The target is a bacterial HipA N-terminal subdomain 1 domain-containing protein.

Target sequence: MKTSGLFLSYNEDGSVILGYEDYGVDIFDGYDYEVNYRLDKSNFKLLCKCLNLTANERVEDLLIKKFGYNFDSIAFETFCKQHKIVYARYIHIG

Starting minibinder sequence: PFNLYVGENISEEDIKKNIKLAKKVIEMVEKALKKKPSPQTKKILRDFQSMLADLEEAEKKQQ

Computed backbone of the complex, before any changes:
Amino acid sequence: MKTSGLFLSYNEDGSVILGYEDYGVDIFDGYDYEVNYRLDKSNFKLLCKCLNLTANERVEDLLIKKFGYNFDSIAFETFCKQHKIVYARYIHIG
Amino acid sequence: PFNLYVGENISEEDIKKNIKLAKKVIEMVEKALKKKPSPQTKKILRDFQSMLADLEEAEKKQQ
Repeated sequence: MKTSGLFLSYNEDGSVILGYEDYGVDIFDGYDYEVNYRLDKSNFKLLCKCLNLTANERVEDLLIKKFGYNFDSIAFETFCKQHKIVYARYIHIG
Repeated sequence: PFNLYVGENISEEDIKKNIKLAKKVIEMVEKALKKKPSPQTKKILRDFQSMLADLEEAEKKQQ
């Protein structure tokens, strides 16, 4: 099974950056492609609640299970909007 | 290399800048799709279209 490009980064204030990376993208001259979502502490808690996260589960595993190995970012965004989960979004090419 | 951003507290200046850039990238990606269709490129197009929609919504709310 291929390793997912999904990552989470936890900040000191409790906010979380959730991102997906794709490497060596031809239409961007071989630069990497990254989509980022930043959720503050309360919105990340809401996300975990809506995903039905339990004590012995990793949120990364639930995200892959629900949105796929290649991380369907549109499905993720739709899910967040349906549940009133607020995020900031970045697209980075570099 | 570049970045696009949309979220809470985005400035009016950044909204306008990012709309312009998103539109340029969409045009470039659409041309690339016509030459060489691919699932990866289609996904990128959808990401930028979604970003543009959110940016335009943010711009509308500031007016």

All structures and binding effects described here come from computation rather than measurement.

Round 1 tests Y5H+V6A+K43Q, under which predicted binding is worse. Binder H5 hydrogen-bonds to target Y90 but loses the tyrosine's packing on A88. Binder A6 keeps the backbone bond to target R89, and Q43 bonds to target S73, which the lysine only grazed. Smaller side chains on the binder's strand may be the cost, though the edits are not separated. The start remains the working design.

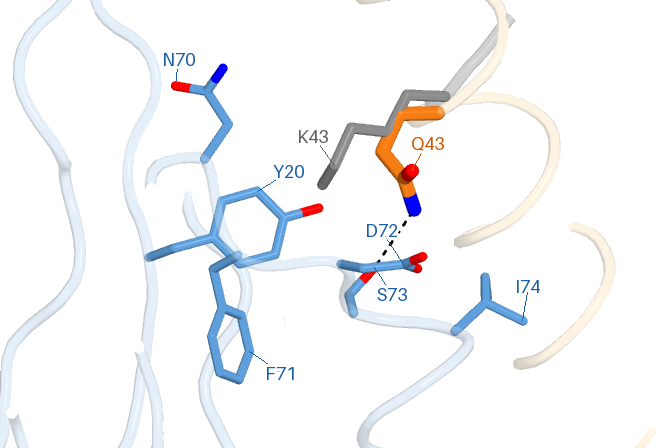
K43Q near target Y20, N70, F71, D72, S73 and I74, with the old side chain gray, the new one orange and target residues blue. In every panel, a dashed line is a polar contact in that particular model; the discussion ignores those that don't recur across predictions.

In round 2, the binder carrying N9G shows essentially no change in predicted affinity from the working design. Neither residue at this loop position makes lasting contact with the target, and the edit is not kept.

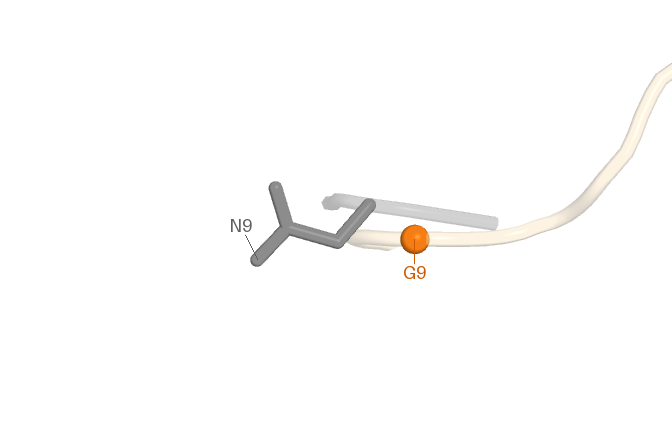
N9G, with no target residue close enough to draw.

Round 3 models F2W+A32Y and places it about level with the working design. Binder W2 keeps the backbone bond and packing with target I93 and also reaches F28. In the first helix, binder Y32 rests on target I27, which alanine scarcely reached, but binder I44 loses that same partner. These changes may offset each other, and neither edit is retained.

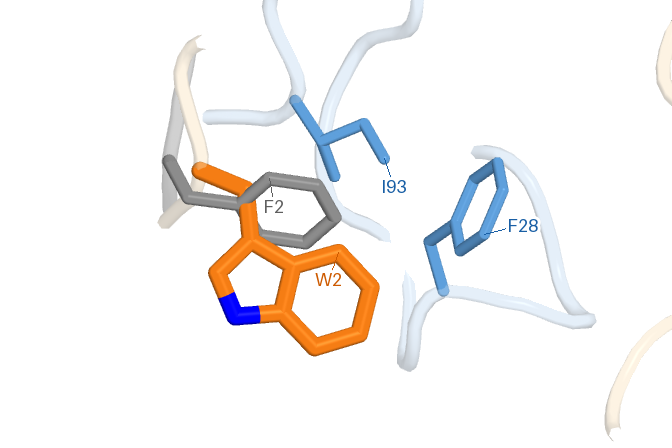
F2W with target F28 and I93.

Round 4 introduces Y5W+F48Y, which is predicted to bind far more loosely. Binder W5 keeps target Y90 but loses A88. In the second helix, binder Y48 still meets target Y33 and I91 but trades F28 for I93, while binder I44 loses target I27. A hydroxyl may be poorly tolerated in this largely nonpolar patch, although the tryptophan could also be responsible. Both are dropped.

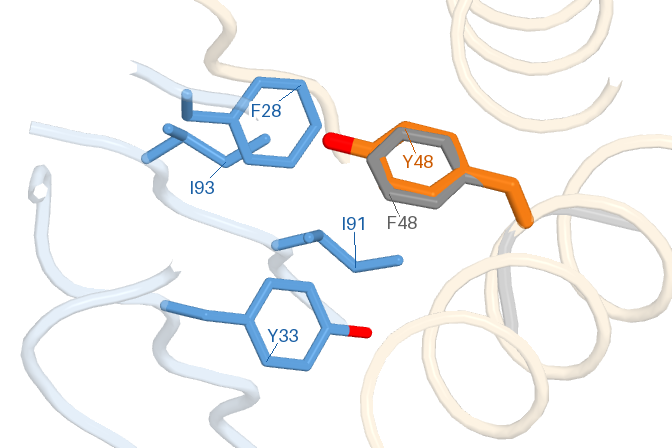
F48Y with target F28, Y33, I91 and I93.

Under Y5I, in round 5, computed binding is worse, and the tyrosine stays. Isoleucine still touches target Y90 but no longer A88. This single edit suggests that a branched aliphatic side chain covers the target's strand less well than the tyrosine ring.

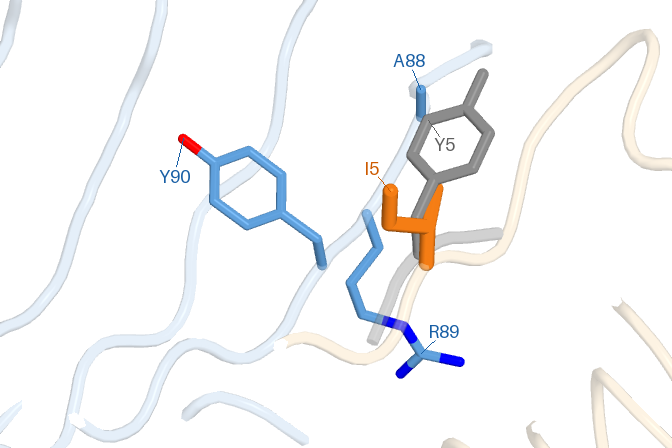
Y5I with target A88, R89 and Y90.

In round 6, the binder carrying T41Y shows a gain in predicted affinity. Threonine in the second helix touched target I27, and tyrosine keeps that contact while packing against and hydrogen-bonding to D26. Target I27 also gains binder M28 as a partner and loses binder I44. Longer reach across this target loop plausibly explains the gain, and T41Y enters the working design.

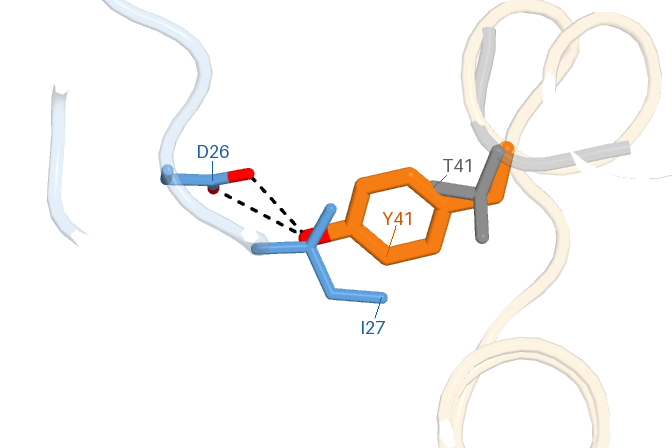
T41Y with target D26 and I27.

Modelling of L4V+D47F in round 7 places it far below the working design, and it is discarded. No reliable bound structure emerges, so the new contacts are unknown. Previously, binder L4 paired its backbone with target I91, and binder D47 hydrogen-bonded to target Y20, Y33 and S73. Phenylalanine cannot supply those side-chain bonds, a likely cause that is not isolated here.

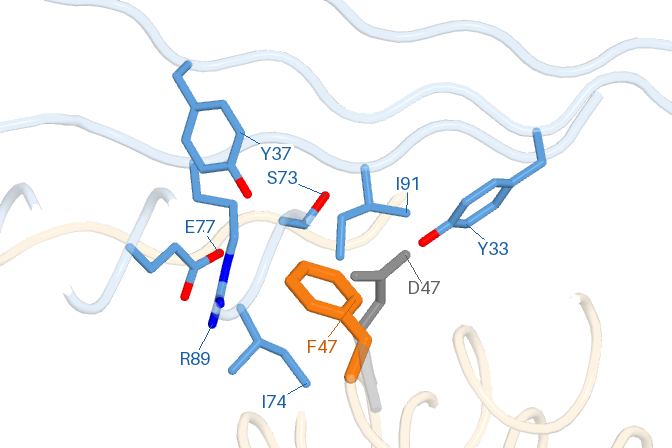
D47F with target Y33, Y37, S73, I74, E77, R89 and I91.

Round 8 tries E12M, predicted to be about indistinguishable from the working design. Neither glutamate nor methionine engages the target steadily from this first-helix position, and glutamate stays.

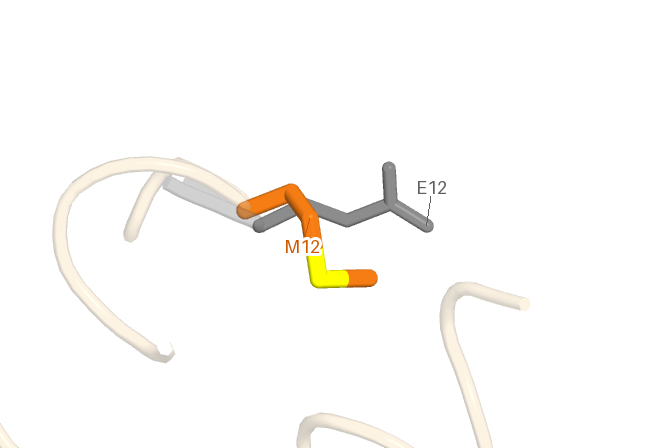
E12M, with no target residue within drawing range.

Under L4I+D54N, in round 9, modelled binding is worse. Binder I4 preserves the backbone bond to target I91, but N54 replaces salt bridges to target K81 and R89 with a hydrogen bond to E77. The lost charge pairing probably outweighs gains elsewhere, including a salt bridge from binder R46 to target D72, though L4I may contribute. The pair is rejected.

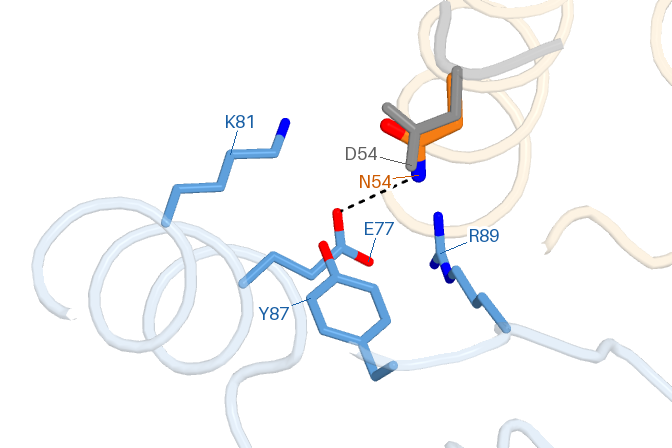
D54N with target E77, K81, Y87 and R89.

In round 10, the binder carrying G7K+M28H+K43Q shows higher predicted affinity. Binder loop residue K7 lies against target A88, which glycine hardly touched. Binder M28 packed on target I27 and F28, whereas H28 hydrogen-bonds to the I27 backbone. Binder Q43 exchanges the lysine's contacts with target Y20 and F71 for a bond to S73. All three are carried forward, and none can take sole credit; K43Q also appeared in the unfavorable round 1.

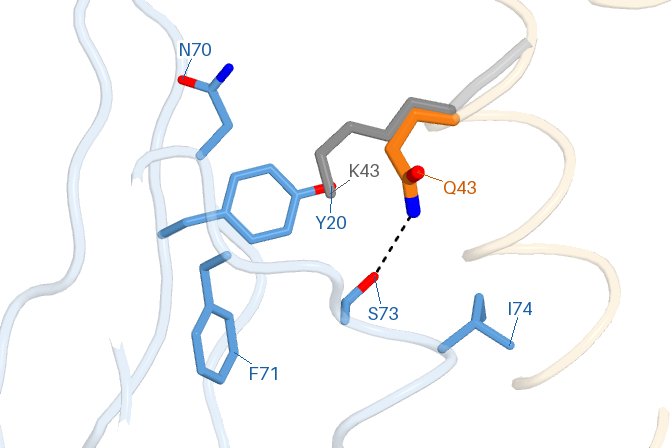
K43Q with target Y20, N70, F71, S73 and I74.

Round 11 models F2Y and places it roughly level with the working design. Both rings pack on target I93 with the same backbone bond, so the hydroxyl appears to add little. The edit is not adopted.

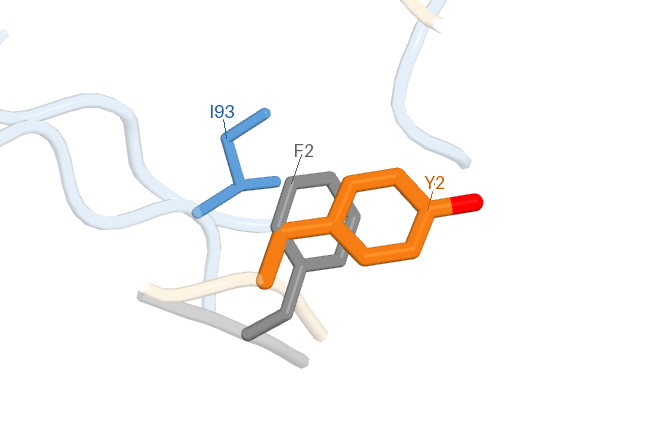
F2Y with target I93.

Round 12 introduces Y5E, which is expected to bind far more loosely and is dropped. Glutamate still touches target Y90, but binder V6 and K7 lose their packing on target R89 and A88, and binder Y41 loses its bond to target D26. As in round 5, the tyrosine seems to provide a fit that mere contact with Y90 does not.

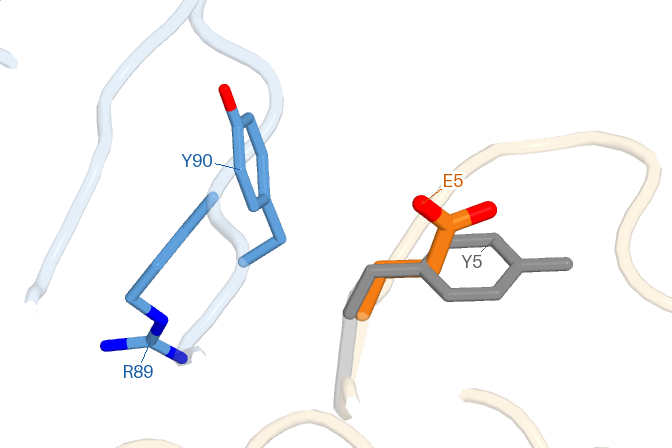
Y5E with target R89 and Y90.

Under F2Y+D47L+S50T, in round 13, predicted binding is far worse, and the binder cannot be placed with confidence. F2Y was neutral alone, which points to the second-helix edits. Leucine cannot reproduce the hydrogen bonds of binder D47, and threonine may disturb those from binder S50 to target E77 and R89. None is kept.

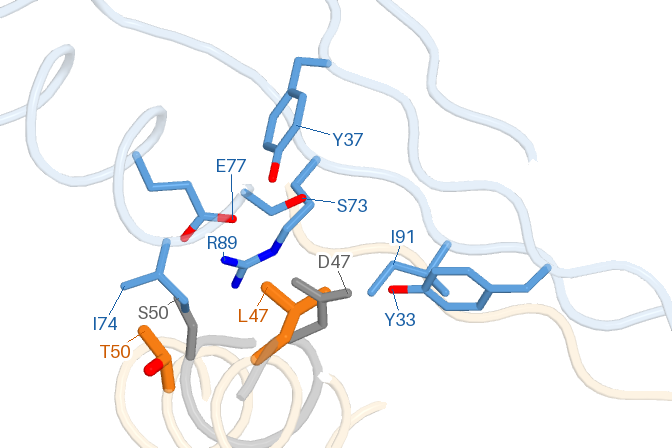
D47L+S50T with target Y33, Y37, S73, I74, E77, R89 and I91.

In round 14, the binder carrying F2I+K36S shows a gain in computed affinity and becomes the working design. Binder I2 holds target I93 as phenylalanine did. Binder loop residue S36 gives up the lysine's salt bridge to target D26, and binder Y41 also loses D26, while binder E8 gains packing on target V86. These contacts do not explain the improvement.

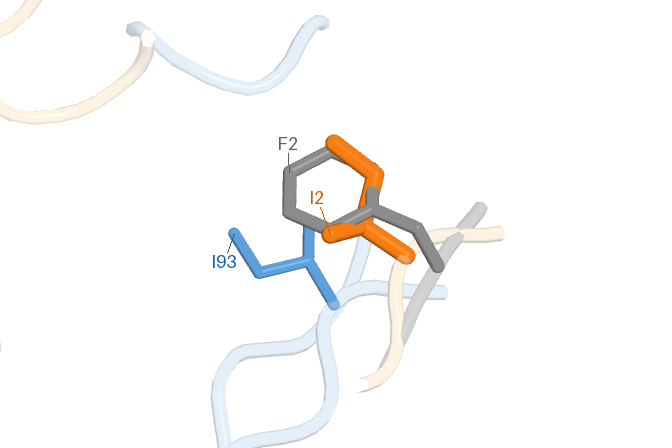
F2I with target I93.

Modelling of V25P+D47E in round 15 places it below the working design. Binder residue 25 shifts from target F28 to I93, and binder H28 loses target I27 and F28, perhaps because proline distorts the first helix. The longer binder E47 keeps hydrogen bonds to target Y33 and S73 but not Y20. Either edit could be responsible, and both are set aside.

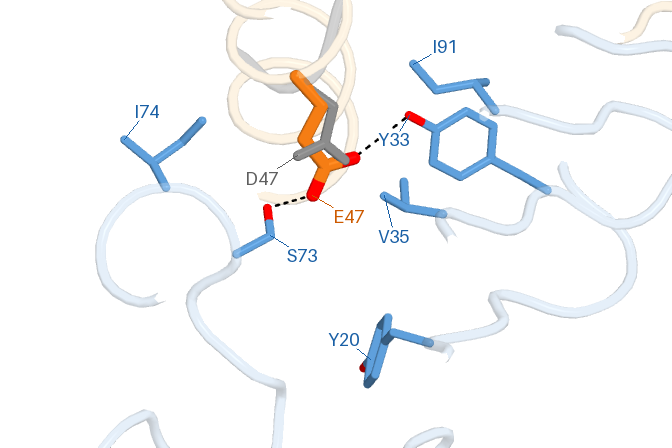
D47E with target Y20, Y33, V35, S73, I74 and I91.

Round 16 tries V6I, predicted to bind about as tightly as the working design. Both residues pair their backbone with target R89 and pack against it, although binder S50 loses its backbone bond to that arginine. The extra carbon brings no evident benefit, and valine stays.

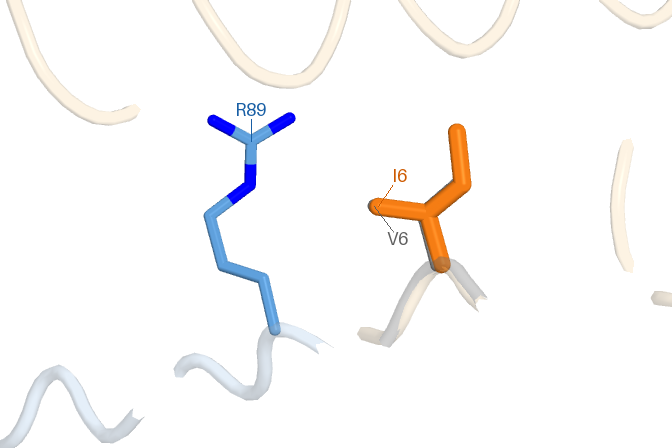
V6I with target R89.

Under P1L+I2L+I44V, in round 17, predicted binding is worse. Binder L1 gains packing on target Y31 and a backbone bond to I93, while binder L2 and V44 keep their predecessors' partners, target I93 and target F28 and Y33 respectively. Binder F48 loses target I93, but the contacts give no clear explanation. The edits are not retained.

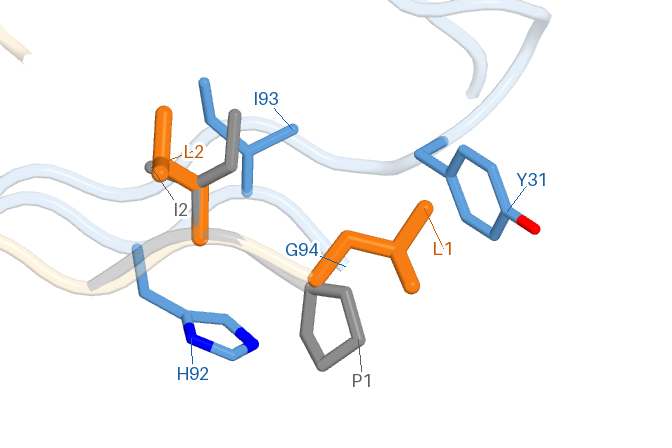
P1L+I2L with target Y31, H92, I93 and G94.

In round 18, the binder carrying K7R+Q40M+D47H shows a large loss of predicted affinity and is rejected. Binder R7 stays on target A88, but M40 forfeits the hydrogen bond to target D22. Binder H47 bonds to target Y33 and E77, giving up the aspartate's bonds to Y20 and S73, and binder Q43 also loses S73. Disruption of this polar network is the likely cause, though no edit is isolated.

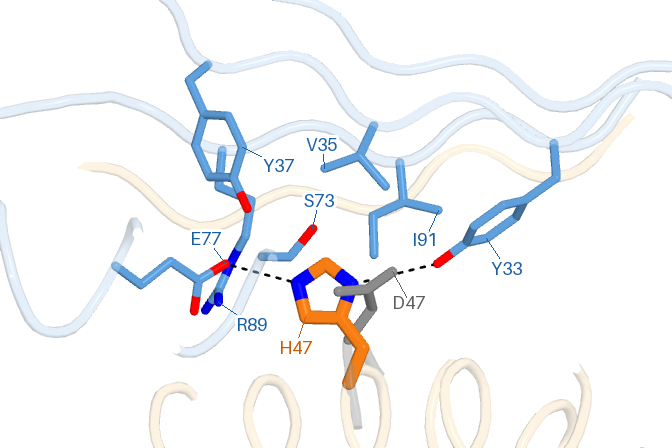
D47H with target Y33, V35, Y37, S73, E77, R89 and I91.

The best design overall is that of round 14, which carries F2I+G7K+M28H+K36S+T41Y+K43Q. It is predicted to bind far better than the start, with a confidently modelled interface.

Final sequence: PINLYVKENISEEDIKKNIKLAKKVIEHVEKALKKSPSPQYKQILRDFQSMLADLEEAEKKQQ

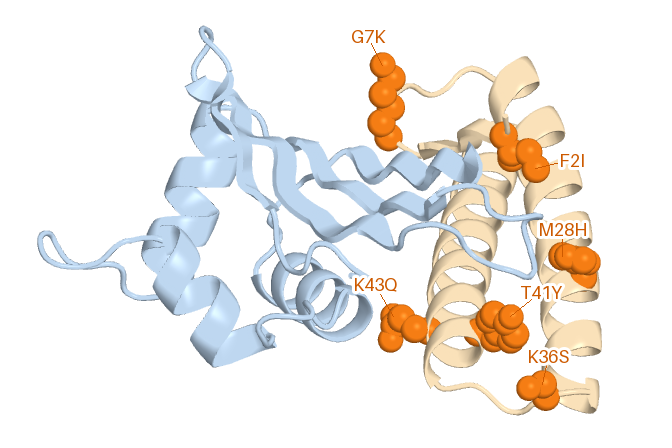
The final complex, with the target pale blue, the binder pale orange and side chains that differ from the start as orange spheres.

The predictions favor a binder strand whose positions 2, 4 and 6 pair through the backbone with target I93, I91 and R89. Binder position 2 accepts isoleucine or an aromatic ring, and position 6 valine or isoleucine. Position 5 favors tyrosine against target Y90: isoleucine and especially glutamate fare worse alone, as do histidine and tryptophan in combinations.

On the binder's second helix, the favored arrangement has D47 hydrogen-bonding to target Y20, Y33 and S73. Every design replacing this aspartate is predicted to be weaker, although each carries other edits. Around it, binder Q40, Q43 and S50 offer polar groups to target D22, S73 and E77, and binder D54 offers negative charge to target K81 and R89. Nonpolar binder I44, F48 and M51 cover the patch around target F28, Y33 and I91.

At the target loop containing I27, tyrosine at binder position 41 is the only edit predicted to help on its own, while I2, K7, H28, S36 and Q43 are supported only in groups. The predictions argue against bulky or nonpolar replacements for binder D47 and, more tentatively, against a hydroxyl at 48, a neutral residue at 54 or proline at 25. The edits at binder positions 9 and 12, which make no lasting target contact, offer no predicted gain.